The target is the Caudovirales tail fiber assembly protein from Providencia.

Target sequence: MNYFKHKESGKVFAYDDDQLELAGDNTDLVPMTKKEIEIHLNPPVSKEQHIAEAEQKKQFLLDEAERHIAILERKVRLEMATDDEKDLLTAWEIYSVKTADADTSKAPDIDWGVKPE

Starting antibody Fv, numbered sequentially along its heavy (H:) and light (L:) chains: VH: DVQLQESGPSLVKPSQTLSLTCSVTGDSVRIPGSSWIRKFPGNRLEYMGYVLSDGDTDYNPSLKSRISITRDTSKNQYYLDLNSVTTEDTATYYCANTLFKYWGQGTLVTVSA VL: DIVLTQSPATLSVTPGNSVSLSCRASQSVLLFLHWYQQKSHESPRLLIKFGKKLVSGIPSRFSGSGSGTDFTLSINSVETEDFGMYFCQQLLSNPITFGGGTKLEIK

Backbone model:
Amino acid sequence: MNYFKHKESGKVFAYDDDQLELAGDNTDLVPMTKKEIEIHLNPPVSKEQHIAEAEQKKQFLLDEAERHIAILERKVRLEMATDDEKDLLTAWEIYSVKTADADTSKAPDIDWGVKPE
Amino acid sequence: DVQLQESGPSLVKPSQTLSLTCSVTGDSVRIPGSSWIRKFPGNRLEYMGYVLSDGDTDYNPSLKSRISITRDTSKNQYYLDLNSVTTEDTATYYCANTLFKYWGQGTLVTVSA
Amino acid sequence: DIVLTQSPATLSVTPGNSVSLSCRASQSVLLFLHWYQQKSHESPRLLIKFGKKLVSGIPSRFSGSGSGTDFTLSINSVETEDFGMYFCQQLLSNPITFGGGTKLEIK
């Protein structure tokens, strides 16, 4: 597969080896560099896709935090929690607040914080 | 109670890999993970990274190209490998749990030719 | 990285007097800030967790206050065993960071 771009529009054209004469007939086409071909085949992730991925991650992290909080809160209410479990509950609660407050419009530059264990 | 103890060489040559072990013992021997911290001459503390009980790791970005933290849950041990050390890696190395409540005694590692 | 700025760097005090140590974060750490004491040749000792919660076994002359970006460790009626280094630590954002420390020394 041989890649060319239109010198004015930047539109990309791909020709099989047996079709190369068609590229040569069009004087507005220039050969793409190896770097340009790589970018064309592997385009950068869009801002919109970064935001969508961040929204999905935010929801996943919030759901995970809520599962931990629910069990730990129950242990505390039943007076079964150790001091370490009370500390872990506090850590998950703080993490949940940080995650809920994350601004996904700043994706991909989002600080998701340190997940408690 | 839970005890953590660092072990490994006290002297490492530049360009080599620094390898340390954190051993966890005590009545409640299962902790949810381990963190590594180092203290440089001059009292500066630096968080290096952690490994969780499920194997998830997180590393200080300043060390990410050189650091590996692993675990062996059957032995209650956690391992620190720091590659390509220089004299600037001379420090006292501590392991701790992930909420930094339980700390080892620390081990001084000197990087010298 | 969240920078924790501790002040003063050195604090000289006569035993029996009270002191306050400051830790300021470059951005909010909510309540996820811990205070440690470290004496020569010892591991850090956790004093205060989550900004203000006194650790079991720590003398009640130690207390913590603050939230967000401004935190204070107070020692009421300093005793001779209290001299040493004090560090704050934030655990909210990666990387976890420590303050530069305050040295508490005898006047």

Nothing was tested at the bench: every structure and every effect on binding described here is a computed prediction.

## Trial 1: L:V55S

The first mutation replaced L:Val55 in CDR-L2, which had no stable contact with the target, with serine. In the prediction, this seemed to help binding, and the variant replaced the starting design as the reference, the best design so far.

L:Ser55 made no stable contact either, but H:Arg30 gained a salt bridge to the target's Asp84 (residues without a prefix belong to the target). Any benefit was probably indirect, perhaps a small change in how the loops settled.

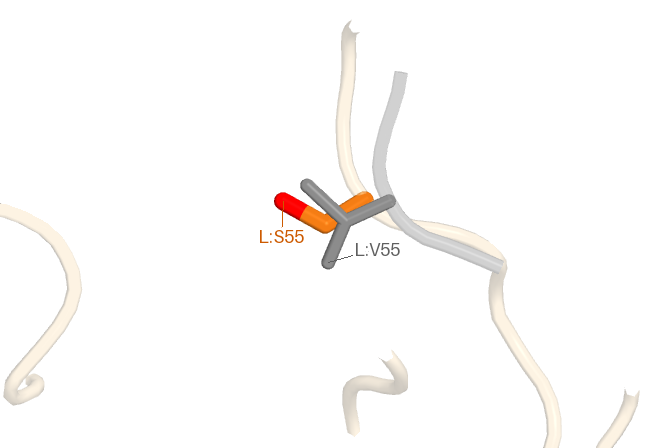
Close-up of L:V55S, with the old side chain in gray and the new one in orange; target residues, blue in these close-ups, are too distant to be drawn here. The close-ups each come from a single predicted structure, whose polar contacts are dashed; only those that persist from model to model count as bonds in the text.

## Trial 2: H:T98V

H:Thr98 in CDR-H3 only grazed Glu117, the target's C-terminal residue, and was changed to valine. Versus the reference, this variant was predicted to be a far weaker binder, and it was dropped.

H:Val98 had no stable target contact, and the pose shifted. The H:Lys101 salt bridge to Asp83 disappeared, as did the packing of H:Tyr102 against Asp84 and of L:Leu30 against Lys98. Valine has threonine's shape with a methyl in place of the hydroxyl, so that polar group may have helped position CDR-H3.

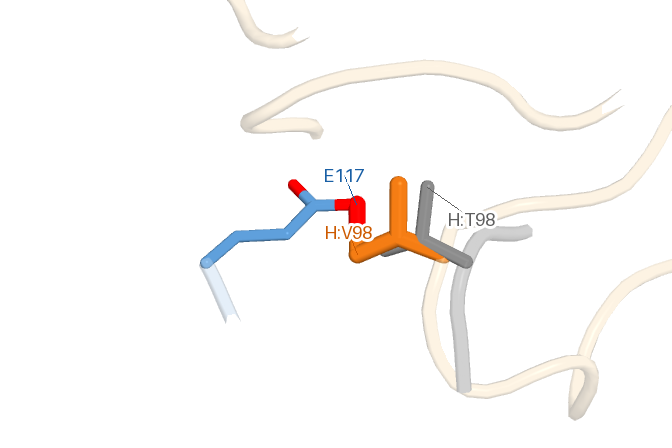
Close-up of H:T98V with target Glu117.

## Trial 3: L:S93T

L:Ser93 in CDR-L3, which hydrogen-bonded to Asp111 in the target's C-terminal loop, became threonine. According to the prediction, this made the binder worse at holding the target, so serine stayed.

L:Thr93 kept the hydrogen bond and also pressed against Asp111, while the H:Arg30 salt bridge to Asp84 was lost. The extra methyl may have crowded a site suited to a small side chain.

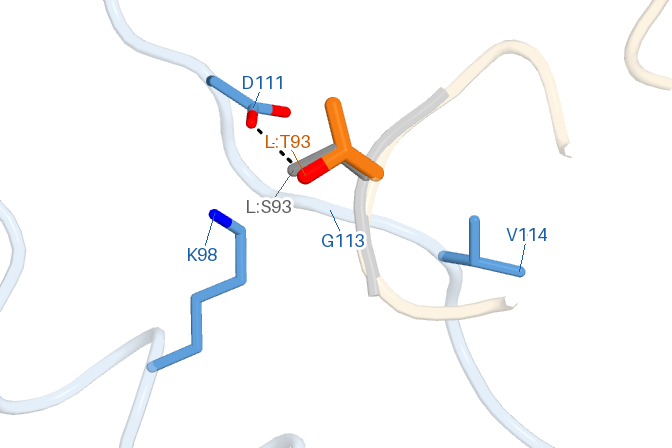
Close-up of L:S93T with target Lys98, Asp111, Gly113 and Val114.

## Trial 4: H:L52T and H:F100Y

H:Leu52 in CDR-H2, which lay against Glu117, became threonine, and H:Phe100 in CDR-H3, which had no stable target contact, became tyrosine. The double mutant performed better than the reference in the model, and both mutations were carried forward.

H:Thr52 only brushed Glu117, and H:Tyr100 still made no stable contact. The H:Arg30 salt bridge was lost, along with the contacts of H:Pro32 and H:Ser53 with Glu117. The contacts therefore did not explain the gain. Threonine may be a better neighbor for a carboxylate than leucine, but neither mutation was tried alone.

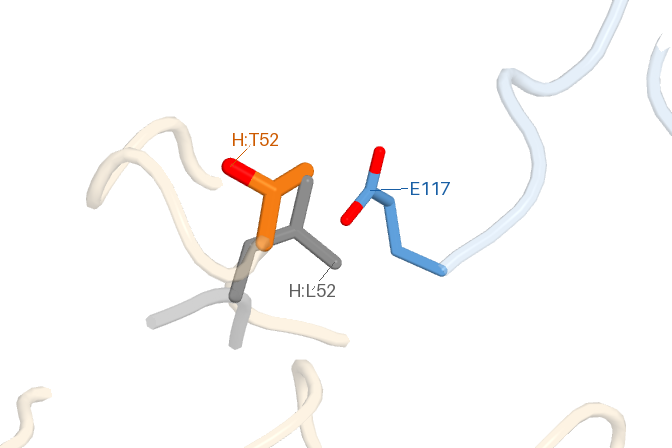
Close-up of H:L52T with target Glu117.

## Trial 5: H:R30H

H:Arg30 in CDR-H1, by now without a stable target contact, was changed to histidine. The resulting binder was predicted to be comparable to the reference, which was retained.

H:His30 did not engage the target either. With the salt bridge already gone, there was presumably little to lose by giving up arginine's length and charge.

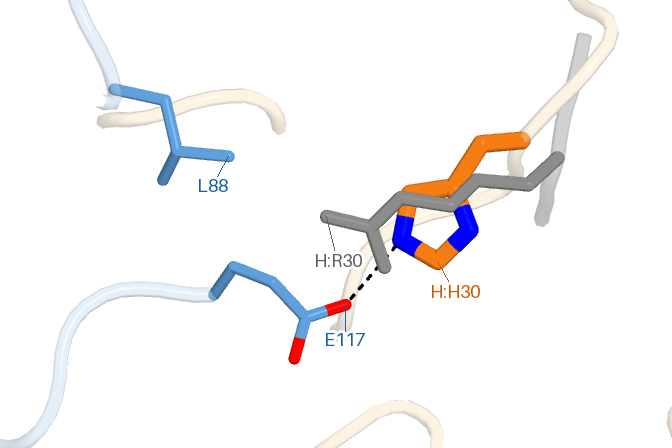
Close-up of H:R30H with target Leu88 and Glu117.

## Trial 6: L:S93K

L:Ser93, the hydrogen-bond partner of Asp111, was next changed to lysine. Under this mutation the interface was expected to become much weaker, and the reference stood.

The complex could not be modelled with confidence, leaving no new contacts to interpret. Lysine looks attractive beside an aspartate, but it is much longer than serine and would bring positive charge near Lys98. Together with the threonine result, this suggested limited room.

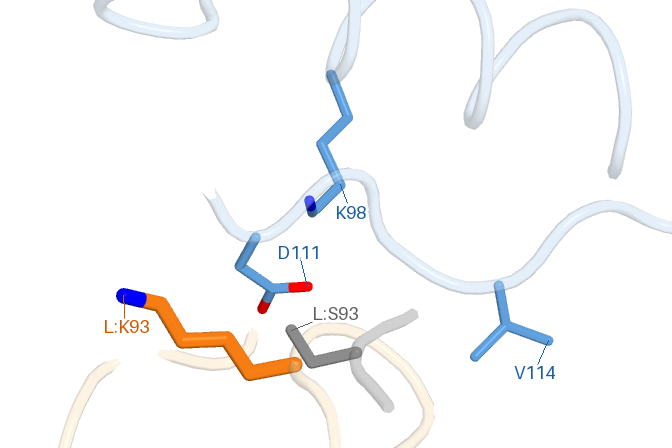
Close-up of L:S93K with target Lys98, Asp111 and Val114.

## Trial 7: L:F50I and L:L91M

L:Phe50 in CDR-L2, which covered Asp87, Thr90, Ala91 and Ile94 along a target helix, became isoleucine. L:Leu91 in CDR-L3, in light contact with Val114, became methionine. The pair seemed to hurt predicted binding badly and was discarded.

L:Ile50 packed only against Thr90, while L:Met91 still just skimmed Val114. H:Pro32 regained contact with Glu117, but L:Leu30 left Ile94 and L:Leu92 lost its backbone hydrogen bond to Val114. Reduced coverage of the helix was a plausible cause, though this trial could not separate the mutations.

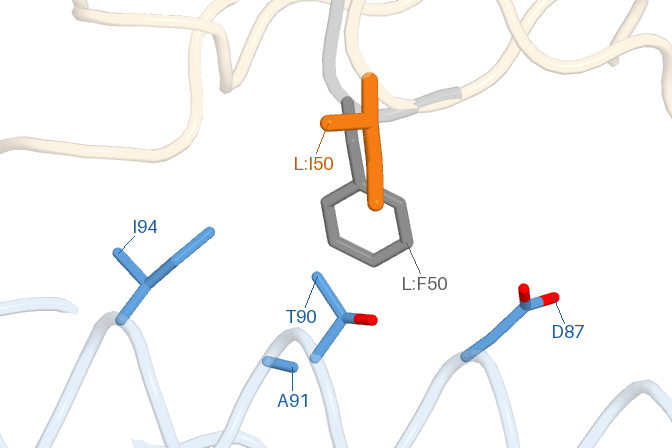
Close-up of L:F50I with target Asp87, Thr90, Ala91 and Ile94.

## Trial 8: H:G33K

H:Gly33 in CDR-H1, which made only glancing contact with Glu117, became lysine. Versus the reference, the variant was probably the stronger binder in the model, and it became the new reference.

H:Lys33 hydrogen-bonded to the backbone of Lys115 and lay against Glu117, and H:Thr52 now packed against Glu117 too. The long side chain apparently reached across space that glycine had left empty. Its positive charge should also suit this acidic end of the target, although no salt bridge appeared.

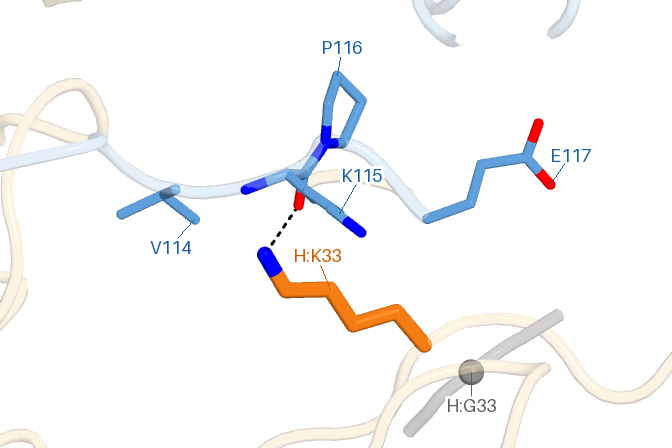
Close-up of H:G33K with target Val114, Lys115, Pro116 and Glu117.

## Trial 9: H:T98Y and L:K49R

H:Thr98, which now rested against Asp84, became tyrosine. The framework residue L:Lys49, which formed salt bridges with Asp83 and Asp87 and packed against the latter, became arginine. According to the prediction, the pair made the binder worse at holding the target, and neither mutation was kept.

H:Tyr98 stayed against Asp84 and added a hydrogen bond to its backbone. L:Arg49 held on to Asp87 but not Asp83, and L:Lys53 traded its salt bridge with Asp87 for a hydrogen bond to Thr90. Thinner charge pairing along this acidic patch may have been the cost, but either mutation could have caused it.

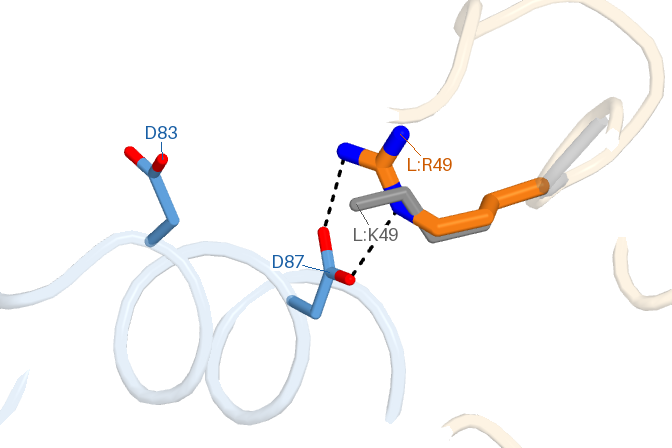
Close-up of L:K49R with target Asp83 and Asp87.

## Trial 10: L:F32A

L:Phe32 in CDR-L1, whose ring sat against Ala91 and Ile94, was cut back to alanine. Against the target, this form was computed to perform on a par with the reference, which stayed in place.

L:Ala32 scarcely reached Ile94. H:Tyr50 also lost its packing against Val114, and H:Tyr102 its hydrogen bond to Asp84. These contacts apparently added little, a reminder that touching the target does not make a residue essential.

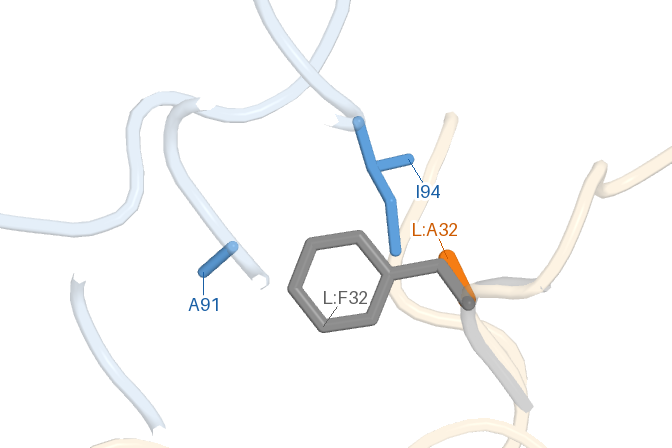
Close-up of L:F32A with target Ala91 and Ile94.

## Trial 11: L:L92I

L:Leu92 in CDR-L3 packed against Lys98 and formed a backbone-to-backbone hydrogen bond with Val114. It was changed to isoleucine. The predicted result was a binder comparable to the reference, so leucine was kept.

L:Ile92 preserved both interactions. A backbone bond needs no particular side chain, and a branched hydrophobe of the same size could presumably lie equally well along the aliphatic part of Lys98.

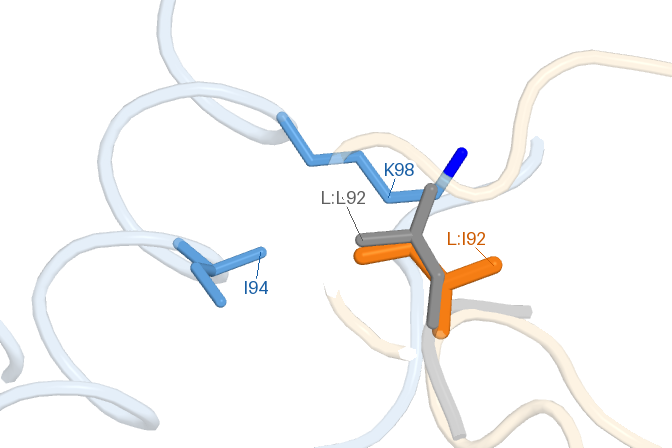
Close-up of L:L92I with target Ile94 and Lys98.

## Trial 12: L:F50L

L:Phe50, spanning Asp87, Thr90, Ala91 and Ile94, was changed to leucine with no accompanying mutation. The modelled interface became much weaker, and the variant was set aside.

No reliable binding pose emerged. Since leucine is also hydrophobic, the broad, flat shape of the ring probably mattered here, letting it lie across successive turns of the helix.

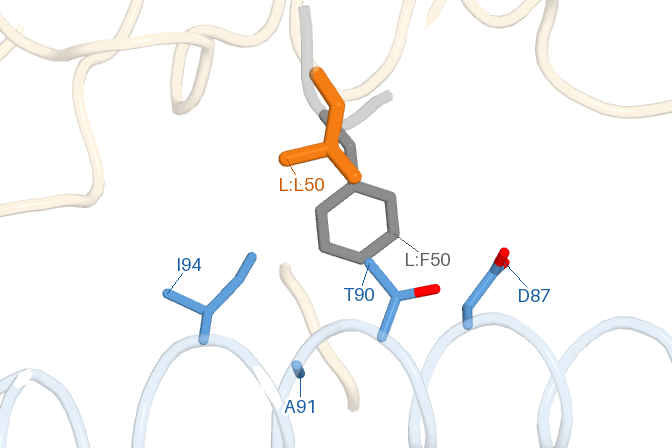
Close-up of L:F50L with target Asp87, Thr90, Ala91 and Ile94.

## Trial 13: L:F50V

The same L:Phe50 ring, lying along the helix from Asp87 to Ile94, was replaced by valine. This seemed to hurt predicted binding, and phenylalanine remained.

L:Val50 only grazed Thr90 and Ile94, while H:Thr98 lost Asp84 and L:Leu30 lost Ile94. At the target's loop, Lys115 gained packing from H:Thr52 and a salt bridge from H:Asp56. Those gains may explain why the loss was milder than with leucine, but again an aliphatic side chain did not replace the ring.

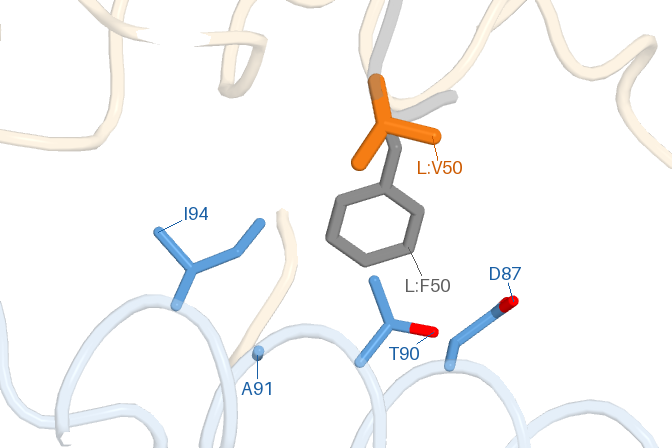
Close-up of L:F50V with target Asp87, Thr90, Ala91 and Ile94.

## Trial 14: L:S93K and L:I96Y

In CDR-L3, L:Ser93, bonded to Asp111, became lysine, and L:Ile96, packed against Val114, became tyrosine. Versus the reference, the double mutant was expected to be a far weaker binder, and it was not adopted.

Its placement on the target was too uncertain to read contacts from. L:S93K alone had done the same, so this showed only that L:I96Y did not rescue it.

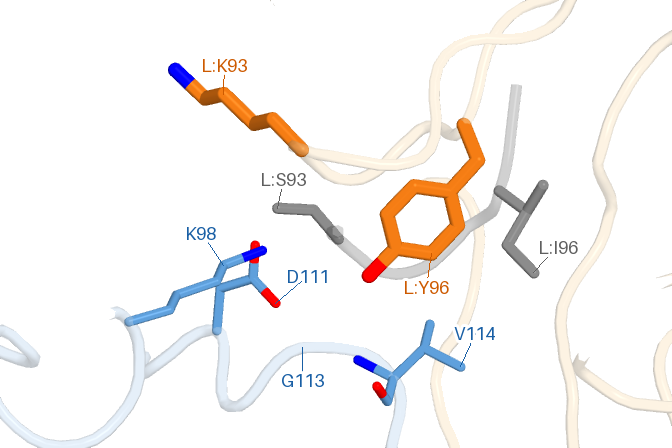
Close-up of L:S93K and L:I96Y with target Lys98, Asp111, Gly113 and Val114.

## Trial 15: L:L92M

L:Leu92, with its side chain against Lys98 and its backbone bonded to Val114, became methionine. According to the prediction, this made the binder worse at holding the target, and the reference was unchanged.

L:Met92 kept both interactions, and new packing appeared between L:Leu31 and Ile94 and between L:Phe32 and Tyr95. The contacts did not account for the loss. Flexible, unbranched methionine may have supported the loop less well than leucine or isoleucine.

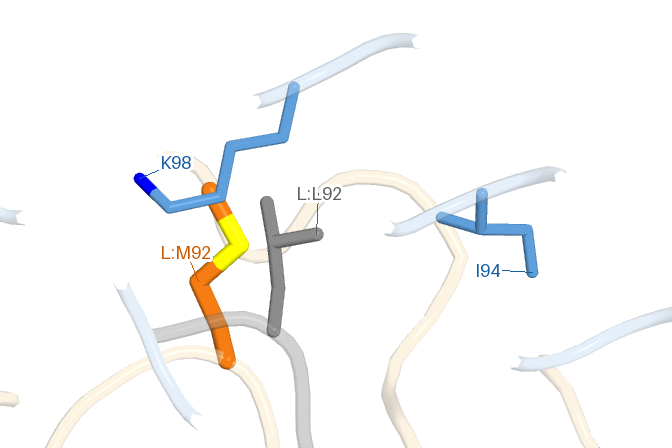
Close-up of L:L92M with target Ile94 and Lys98.

## Trial 16: L:F32S

L:Phe32, resting on Ala91 and Ile94, was changed to serine. This form performed on a par with the reference in the model and was not carried forward.

L:Ser32 made only slight contact with Ile94. As with alanine, removing the ring had little apparent cost, suggesting that this position needed neither bulk nor hydrophobicity.

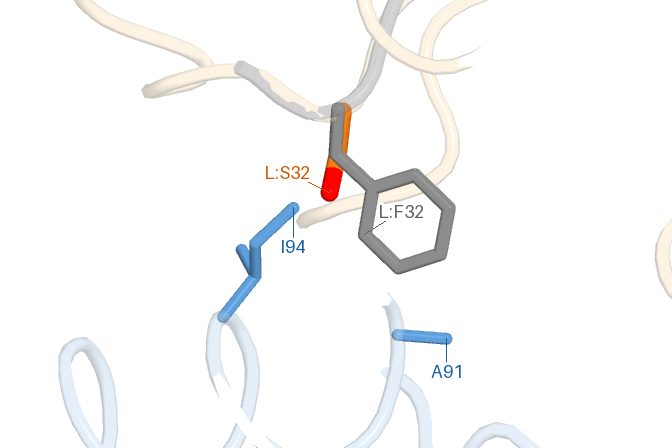
Close-up of L:F32S with target Ala91 and Ile94.

## Trial 17: H:Y50T and L:F50L

H:Tyr50 in CDR-H2, which lay against Val114, became threonine, and L:Phe50, which covered Asp87, Thr90, Ala91 and Ile94, became leucine. This binder was predicted to be much weaker than the reference and was dropped.

The model found no trustworthy pose. Because L:F50L had that effect by itself, the effect of H:Y50T remained unknown.

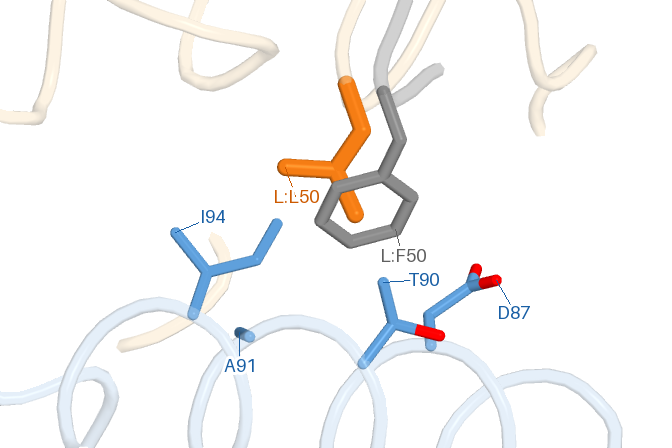
Close-up of L:F50L with target Asp87, Thr90, Ala91 and Ile94.

## The best design and what the target favors

The best design overall was the reference from trial 8, carrying L:V55S, H:L52T, H:F100Y and H:G33K. It was predicted to bind far better than the starting design, with a confidently modelled interface.

Final sequence: VH: DVQLQESGPSLVKPSQTLSLTCSVTGDSVRIPKSSWIRKFPGNRLEYMGYVTSDGDTDYNPSLKSRISITRDTSKNQYYLDLNSVTTEDTATYYCANTLYKYWGQGTLVTVSA VL: DIVLTQSPATLSVTPGNSVSLSCRASQSVLLFLHWYQQKSHESPRLLIKFGKKLSSGIPSRFSGSGSGTDFTLSINSVETEDFGMYFCQQLLSNPITFGGGTKLEIK

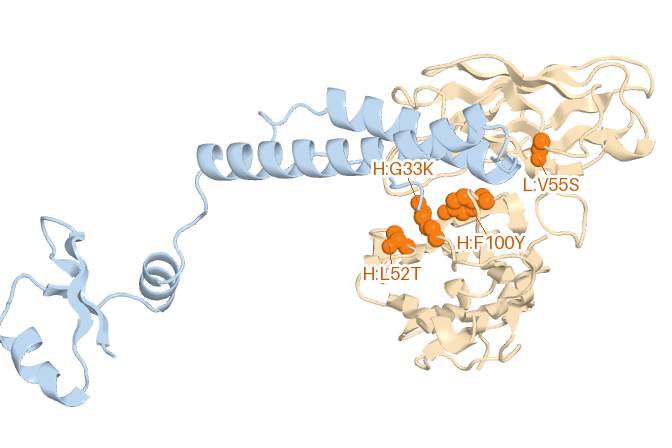
The whole final complex, with the target in pale blue, the binder in pale orange and the side chains that differ from the start as orange spheres.

Along the helix from Asp87 to Lys98, the predictions favored an aromatic ring at L:50, flanked in the final model by L:Leu30 and H:Leu99. The nearby ring at L:32 was dispensable. The acidic patch of Asp83, Asp84 and Asp87 was met by L:Lys49, L:Lys53 and H:Lys101, though none was tested alone. Beside it, threonine was the preferred residue of those tried at H:98.

At the C-terminal loop, the predictions favored lysine over glycine at H:33, reaching the Lys115 backbone and Glu117, and a small serine at L:93 for Asp111. Leucine or isoleucine suited L:92, which lay against Lys98 and bonded to the Val114 backbone. H:Tyr50, L:Asn94 and L:Ile96 also packed around Val114. Outside the contact surface, serine was preferred to valine at L:55.

The predictions argued against aliphatic replacements at L:50, larger residues at L:93, methionine at L:92 and valine at H:98. Even conservative swaps could be costly, and extra contacts did not reliably mean stronger predicted binding. One possible liability went untested: H:Asp54 remained close to the like-charged Glu64.